The target is a bacterial FeoA domain protein, from a family associated with ferrous iron uptake. Its binding site combines a helix bearing both charged and hydrophobic side chains with the loop and strand that follow it, and a further loop carrying arginine, serine and tyrosine.

Target sequence: MRGYFMTLDKLEPGMSGKITVVHGEGLLRRRLLEMGLTPKTIVKVRKVAPMKDPIELYLRSYVLTIRKDDAAMIEVEVIDNGK

Starting minibinder, 63 residues: QPKSEKEKIRDAARELYEQTKDKVEGEDREILDIMFEGAERRFKENMDAQFYIMLGAYIEQLQ

Co-folded model of the target and the binder:
Amino acid sequence: MRGYFMTLDKLEPGMSGKITVVHGEGLLRRRLLEMGLTPKTIVKVRKVAPMKDPIELYLRSYVLTIRKDDAAMIEVEVIDNGK
Amino acid sequence: QPKSEKEKIRDAARELYEQTKDKVEGEDREILDIMFEGAERRFKENMDAQFYIMLGAYIEQLQ
Repeated sequence: MRGYFMTLDKLEPGMSGKITVVHGEGLLRRRLLEMGLTPKTIVKVRKVAPMKDPIELYLRSYVLTIRKDDAAMIEVEVIDNGK
Repeated sequence: QPKSEKEKIRDAARELYEQTKDKVEGEDREILDIMFEGAERRFKENMDAQFYIMLGAYIEQLQ
């Protein structure tokens, strides 16, 4: 089955996705990329706060907290867990 | 004086970056350069090697 695309802010806790596109411009985009939110990187949503902001992510062995609006700038392909 | 663990991580990442950068083009190269510059800055400012580790992971996924 081909992967599903969505923005990172739409992943539910426990789901993983592979980053496909990082949108945005200037300092915002640079900041996202420098934090390791880069194409081909696998992220897993660990927690979402009660107000759905912020979002905690696993990025390999690194835990990153990101605002929902920033996560909306990042497209992911949901990893097929039918394996 | 032997290198610290953080300096070993830095040096390994620098070597991997140099070996990789000419094989990567377009947006992937731009991103690689951005990550490297960020890793260098953070290490210079506060001896933080975490971003070199992230760089290495990114390079591994490009292959």

All structures and binding outcomes here are computed predictions, and none has been checked by experiment.

The binder started with its second helix against the target helix and the adjoining loop, while its third helix reached the target's Lys40, Thr41, Arg60 and Tyr62. Each mutant was made from and compared with the reference, meaning the best design up to that point. Mutations always refer to the binder.

Arg41Lys left the predicted affinity about unchanged. Arg41, in the binder's second helix, had formed a salt bridge with target Glu34, whereas lysine found no steady partner. A hydrogen bond from binder Gln61 to target Thr41 also disappeared. Neither interaction seemed essential, and the starting design remained the reference.

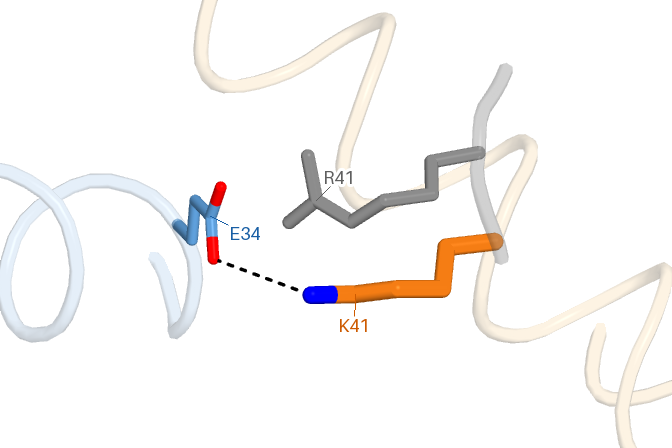
Arg41Lys beside target Glu34, with the old side chain in gray, the new one in orange and the target residue in blue. These views use one predicted model apiece and draw its polar contacts as dashes; a bond that most other predictions lack is treated as absent in the text.

For Pro2Asn + Ile31Thr + Arg42Tyr, predicted affinity was compromised, and the binder could not be placed reliably on the target. Binder Pro2 and Arg42 had made no lasting contacts, but Ile31 in the second helix had nestled against target Leu33, Thr38 and Pro39. A smaller, polar threonine plausibly suited that patch poorly, although the other mutations may have contributed.

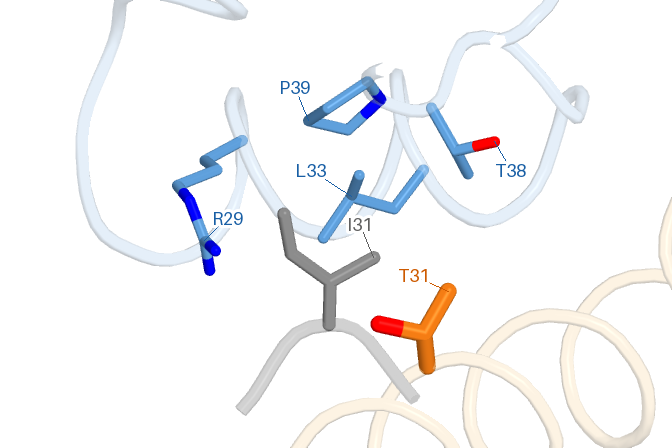
Ile31Thr with target Arg29, Leu33, Thr38 and Pro39.

Computed binding by the Ile34Leu + Tyr58Ile mutant trailed that of the reference. Binder Ile34 had rested against target Arg30 and Leu33, and Tyr58, in the third helix, against target Thr38. Both replacements were hydrophobic, yet no dependable complex emerged, suggesting that shape mattered at one or both positions.

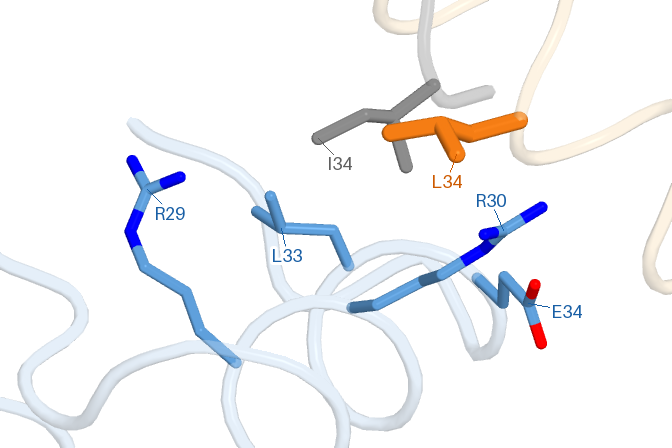
Ile34Leu with target Arg29, Arg30, Leu33 and Glu34.

The sequence containing Ile34Ala + Ala57Phe was predicted to bind more loosely, in an uncertain orientation. Alanine removed most of the side chain that had met target Arg30 and Leu33, while phenylalanine added bulk where the third helix lay close to target Arg60. Either a cavity or crowding could have been responsible.

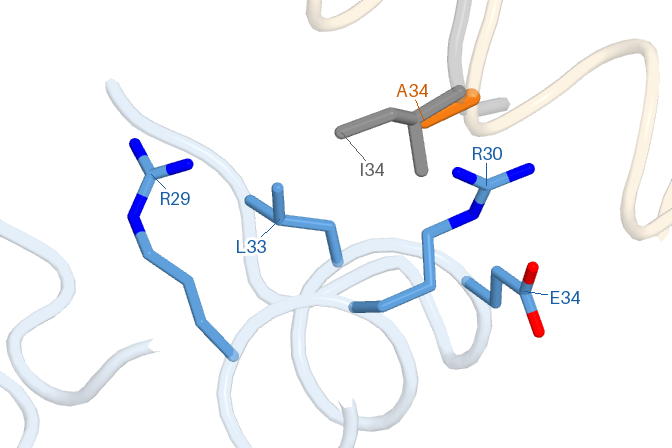
Ile34Ala near target Arg29, Arg30, Leu33 and Glu34.

The Ala57Glu mutant bound better in the prediction and became the reference. Alanine had touched target Arg60 and hydrogen-bonded to it through the backbone. Glutamate gave up that bond but still lay against the arginine, and it reached target Ser61 with a new hydrogen bond. A longer, acidic side chain apparently suited this polar, positively charged loop, even though binder Met54 lost contact with target Leu59.

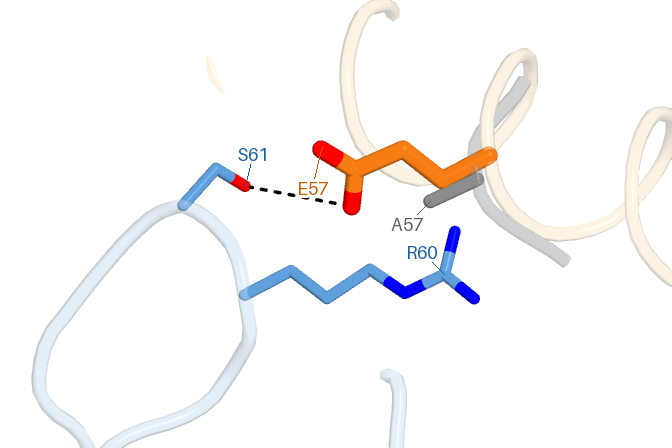
Ala57Glu with target Arg60 and Ser61.

Adding Glu60Lys kept the modelled affinity about the same, and it was not carried forward. Neither side chain at this third-helix position engaged the target consistently, which probably explains why reversing the charge mattered so little.

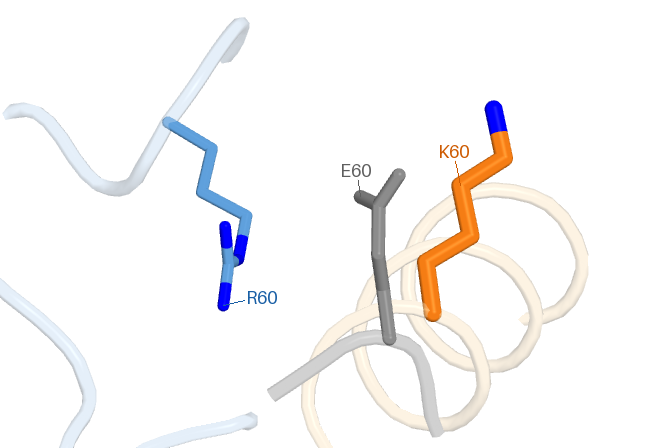
Glu60Lys near target Arg60.

With Ile34Leu alone, predicted affinity was severely compromised and the binding mode became unclear. In the reference, the isoleucine had fitted against target Arg30, Leu33 and Glu34. Leucine has the same atoms but branches one carbon farther from the backbone, so this single mutation suggested that the target helix required a particular shape as well as hydrophobicity.

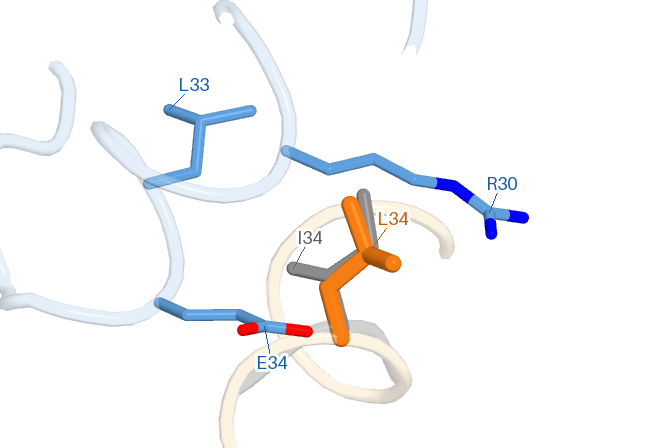
Ile34Leu beside target Arg30, Leu33 and Glu34.

Predicted binding by the Met35Tyr mutant fell short of the reference. The binder's Met35, in the second helix, had leaned on target Thr38, and with tyrosine no trustworthy arrangement was found. A rigid aromatic ring may have been unable to fit where flexible methionine could.

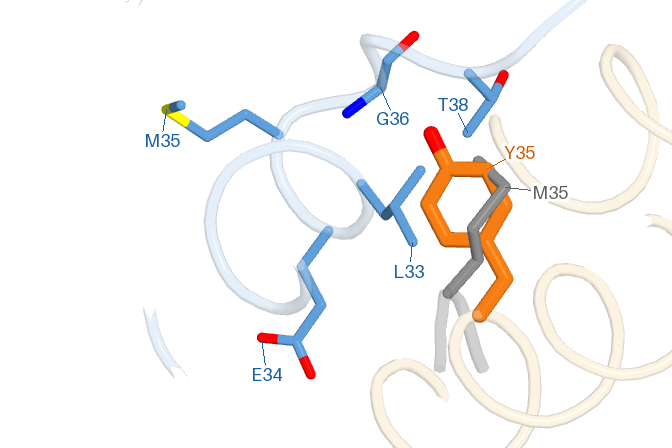
Binder Met35Tyr with target Leu33, Glu34, Met35, Gly36 and Thr38.

The sequence containing Glu30Leu + Ile31Glu was expected to bind far more loosely and had no well-defined position on the target. It removed the acid that had paired with target Arg29 and put a charge where isoleucine had covered target Leu33, Thr38 and Pro39. Burying a carboxylate is generally costly, but that effect could not be separated from the loss of the salt bridge.

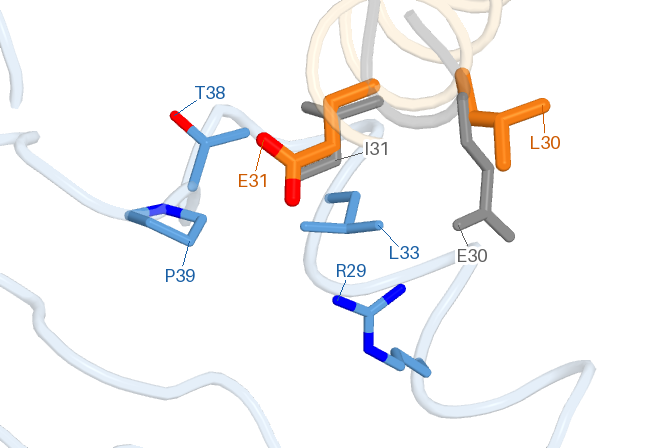
Glu30Leu and Ile31Glu with target Arg29, Leu33, Thr38 and Pro39.

As for Glu27Ala + Glu30Arg + Ile53Met, it was predicted to bind worse, without a convincing docked structure. Binder Glu27 and Glu30 had both formed salt bridges with target Arg29, while Ile53 had only grazed target Ser61. Removing the acids and setting a positive charge beside that arginine was the likeliest cause, though no mutation was isolated.

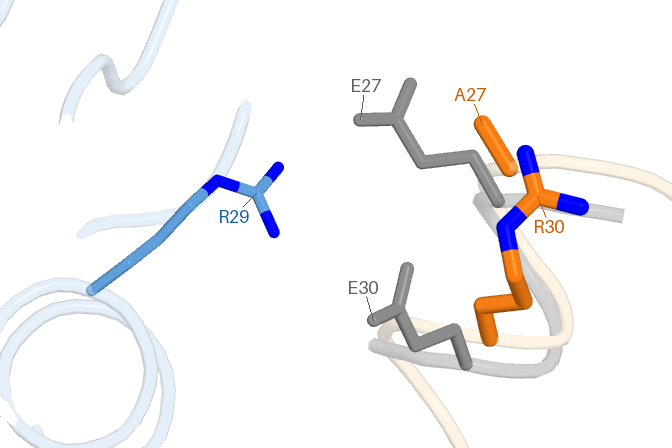
Glu27Ala and Glu30Arg beside target Arg29.

Glu30Asp + Glu37Asp + Arg41His lowered the computed affinity and left the complex poorly defined. The original second-helix residues had bridged to target Arg29, Arg30 and Glu34, respectively. Aspartate keeps the charge with less reach, and histidine is shorter than arginine and mostly neutral, so these pairings may have weakened together.

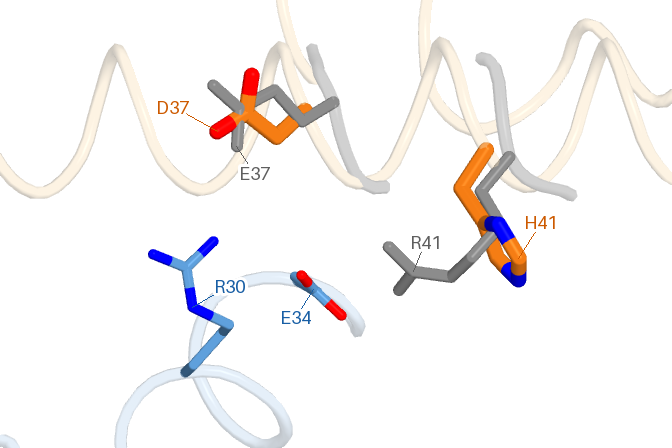
Glu37Asp and Arg41His with target Arg30 and Glu34.

For Ile34Phe, modelled affinity was greatly reduced, and no reliable placement emerged. The large ring probably could not occupy the space that isoleucine had filled against target Arg30, Leu33 and Glu34. Together with the leucine result, this pointed to a closely fitted position.

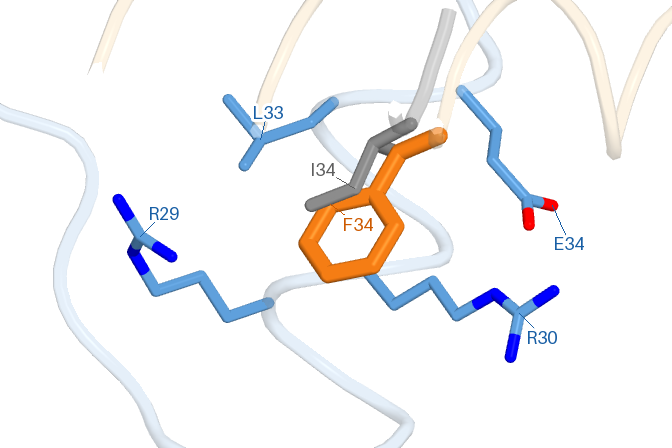
Ile34Phe with target Arg29, Arg30, Leu33 and Glu34.

Predicted binding by the Ile53Pro mutant resembled that of the reference, which was kept. A faint contact with target Ser61 vanished, binder Gln50 came away from target Tyr62, and binder Arg42 gained a salt bridge to target Glu34. Proline usually disturbs a helix, so the tolerance seen at this peripheral position should not be generalized.

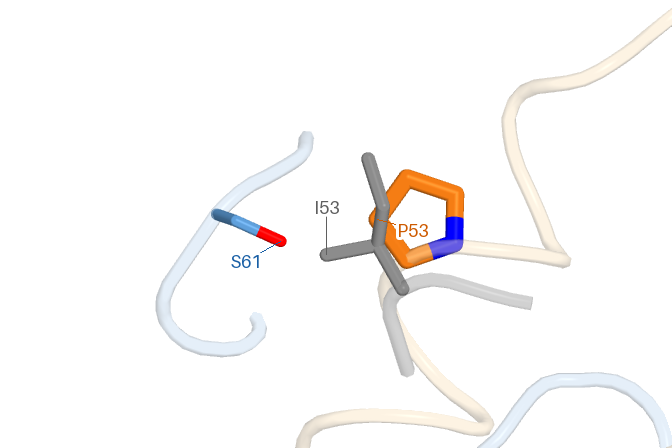
Ile53Pro near target Ser61.

The sequence containing Glu37Trp bound with about the same computed tightness and was not adopted. The salt bridge to target Arg30 was lost, and tryptophan made no persistent contact in its place. That charge pair therefore appeared dispensable when the rest of the binder was unchanged.

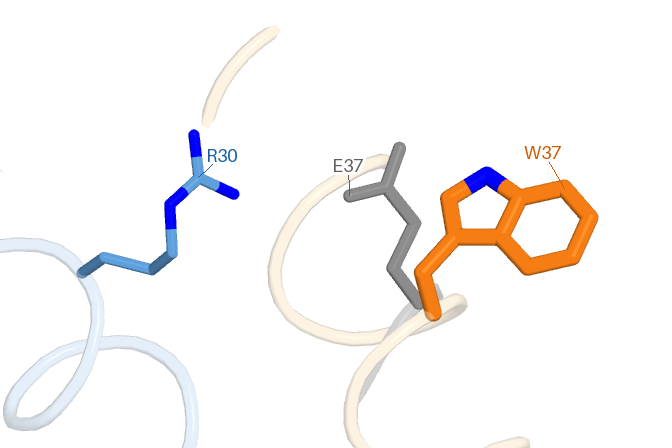
Glu37Trp beside target Arg30.

The Glu30Ser + Glu37Gln + Phe51Leu mutant bound worse in the prediction. Serine and glutamine no longer held target Arg29 and Arg30. In the third helix, leucine kept phenylalanine's contact with target Tyr62 but did not reach target Glu34 and Met35. Since the binder had tolerated losing Glu37 alone, the other mutations, or the accumulated losses, were the likelier explanation.

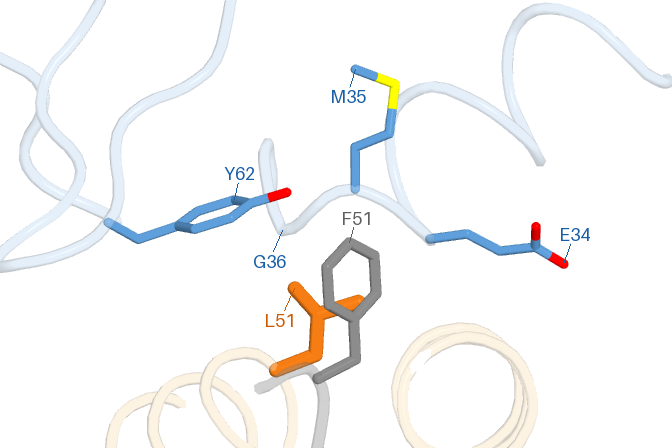
Phe51Leu with target Glu34, Met35, Gly36 and Tyr62.

Glu25Ser + Gln61Leu raised the predicted affinity greatly, and both mutations joined Ala57Glu in the reference. Binder position 25, in a loop, had no regular contact before or after. Near the end of the third helix, Gln61 had by now been resting only on target Lys40, whereas leucine lay against both Lys40 and Thr41.

Lysine and threonine have nonpolar carbons beneath or beside their polar groups, and leucine may have covered these better. Elsewhere, binder Asp28 gained a salt bridge to target Lys40, while binder Met35 and Gln50 eased away from target Thr38 and Tyr62. The contacts pointed toward leucine, but a contribution from serine could not be excluded.

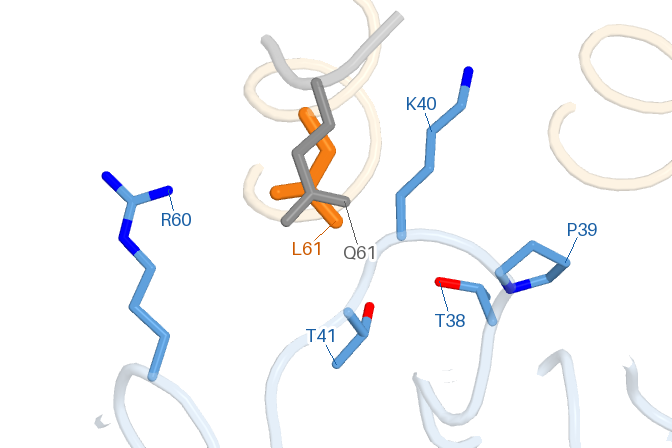
Gln61Leu with target Thr38, Pro39, Lys40, Thr41 and Arg60.

With Asp28Gln + Gln50Met + Met54Ile, predicted affinity improved, and this mutant became the reference. Binder Gln28 only brushed target Lys40, giving up the salt bridge. In the third helix, Met50 settled against target Tyr62, which glutamine had scarcely reached, and Ile54 preserved the contacts with target Met35 and Tyr62. The binder's own Met35 also returned to target Thr38. Better hydrophobic coverage may have outweighed the lost charge pair, though the gain belonged to the combination.

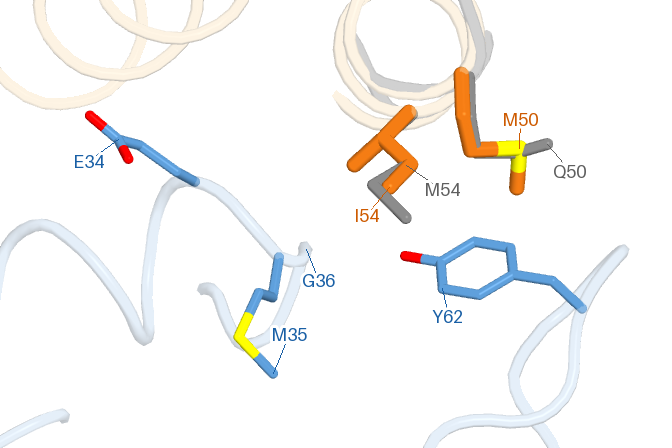
Gln50Met and Met54Ile with target Glu34, Met35, Gly36 and Tyr62.

Modelled binding by the Leu61Thr mutant trailed that of the reference. Leucine's close fit against target Lys40 and Thr41 gave way to glancing contacts with those residues and target Pro39. Binder Glu37 also lost its bridge to target Arg30 and sat near the like charge of target Glu34. This single mutation supported the value of a larger hydrophobic side chain at position 61.

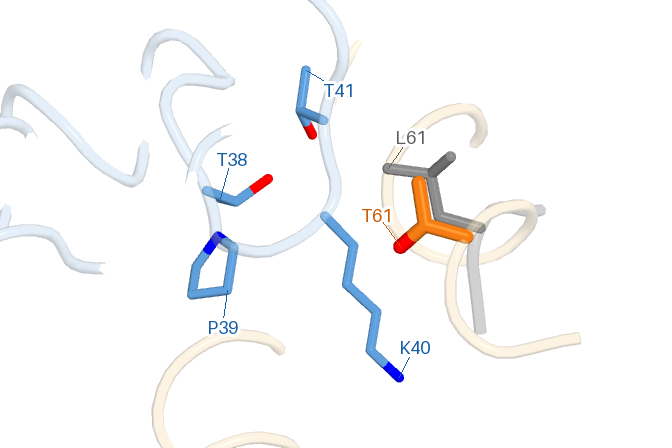
Leu61Thr with target Thr38, Pro39, Lys40 and Thr41.

The sequence containing Met35His was predicted to bind far more loosely. Histidine traded methionine's contact with target Thr38 for a hydrogen bond to the backbone of target Leu33 and a contact with target Glu34. Meanwhile, binder Ile34 shifted from target Leu33 to Glu34, binder Met50 lost target Tyr62, and binder Ile54 lost target Met35. The new hydrogen bond apparently could not repay the hydrophobic packing lost across the interface.

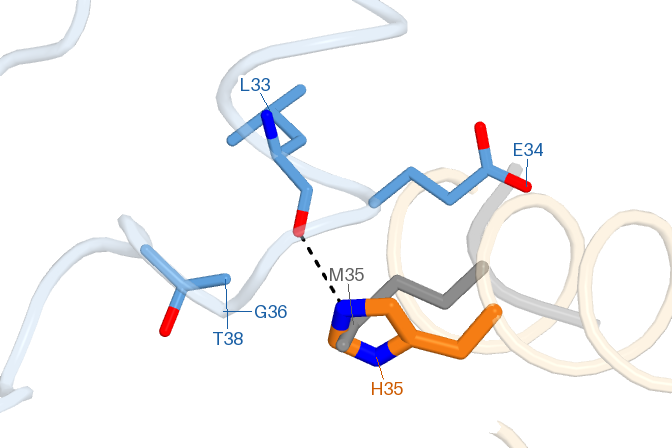
Binder Met35His with target Leu33, Glu34, Gly36 and Thr38.

The best design overall carried Glu25Ser + Asp28Gln + Gln50Met + Met54Ile + Ala57Glu + Gln61Leu. It was predicted to bind far better than the starting design, with a confidently modelled interface that also included salt bridges from binder Arg42 to target Glu34 and from binder Glu60 to target Arg60.

Final sequence: QPKSEKEKIRDAARELYEQTKDKVSGEQREILDIMFEGAERRFKENMDAMFYIILGEYIELLQ

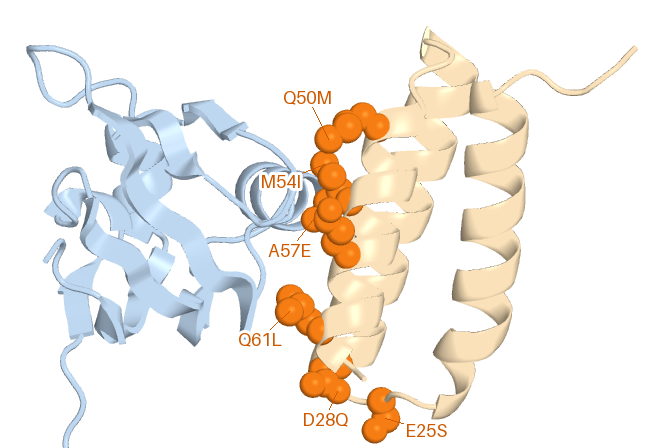
The whole final complex, with the target in pale blue, the binder in pale orange and the side chains that differ from the start as orange spheres.

Against this target, the predictions favored a closely fitted hydrophobic center on the binder's second helix: Ile31 against target Leu33, Thr38 and Pro39, Ile34 against target Arg30 and Leu33, and Met35 against target Thr38. On the third helix, they favored leucine at 61 over target Lys40 and Thr41, and glutamate at 57 beside target Arg60 and Ser61. Combined mutations also supported hydrophobic residues at binder positions 50, 51 and 54 around target Met35 and Tyr62, and glutamates at binder positions 27 and 30 facing target Arg29.

Binder positions 37, 41, 53 and 60 each tolerated the single replacement tried. The changes to avoid, according to the predictions, were reshaping Ile34, putting tyrosine or histidine at 35, and shrinking Leu61 to threonine. On less direct evidence, the same held for making position 31 polar or weakening several salt bridges at once.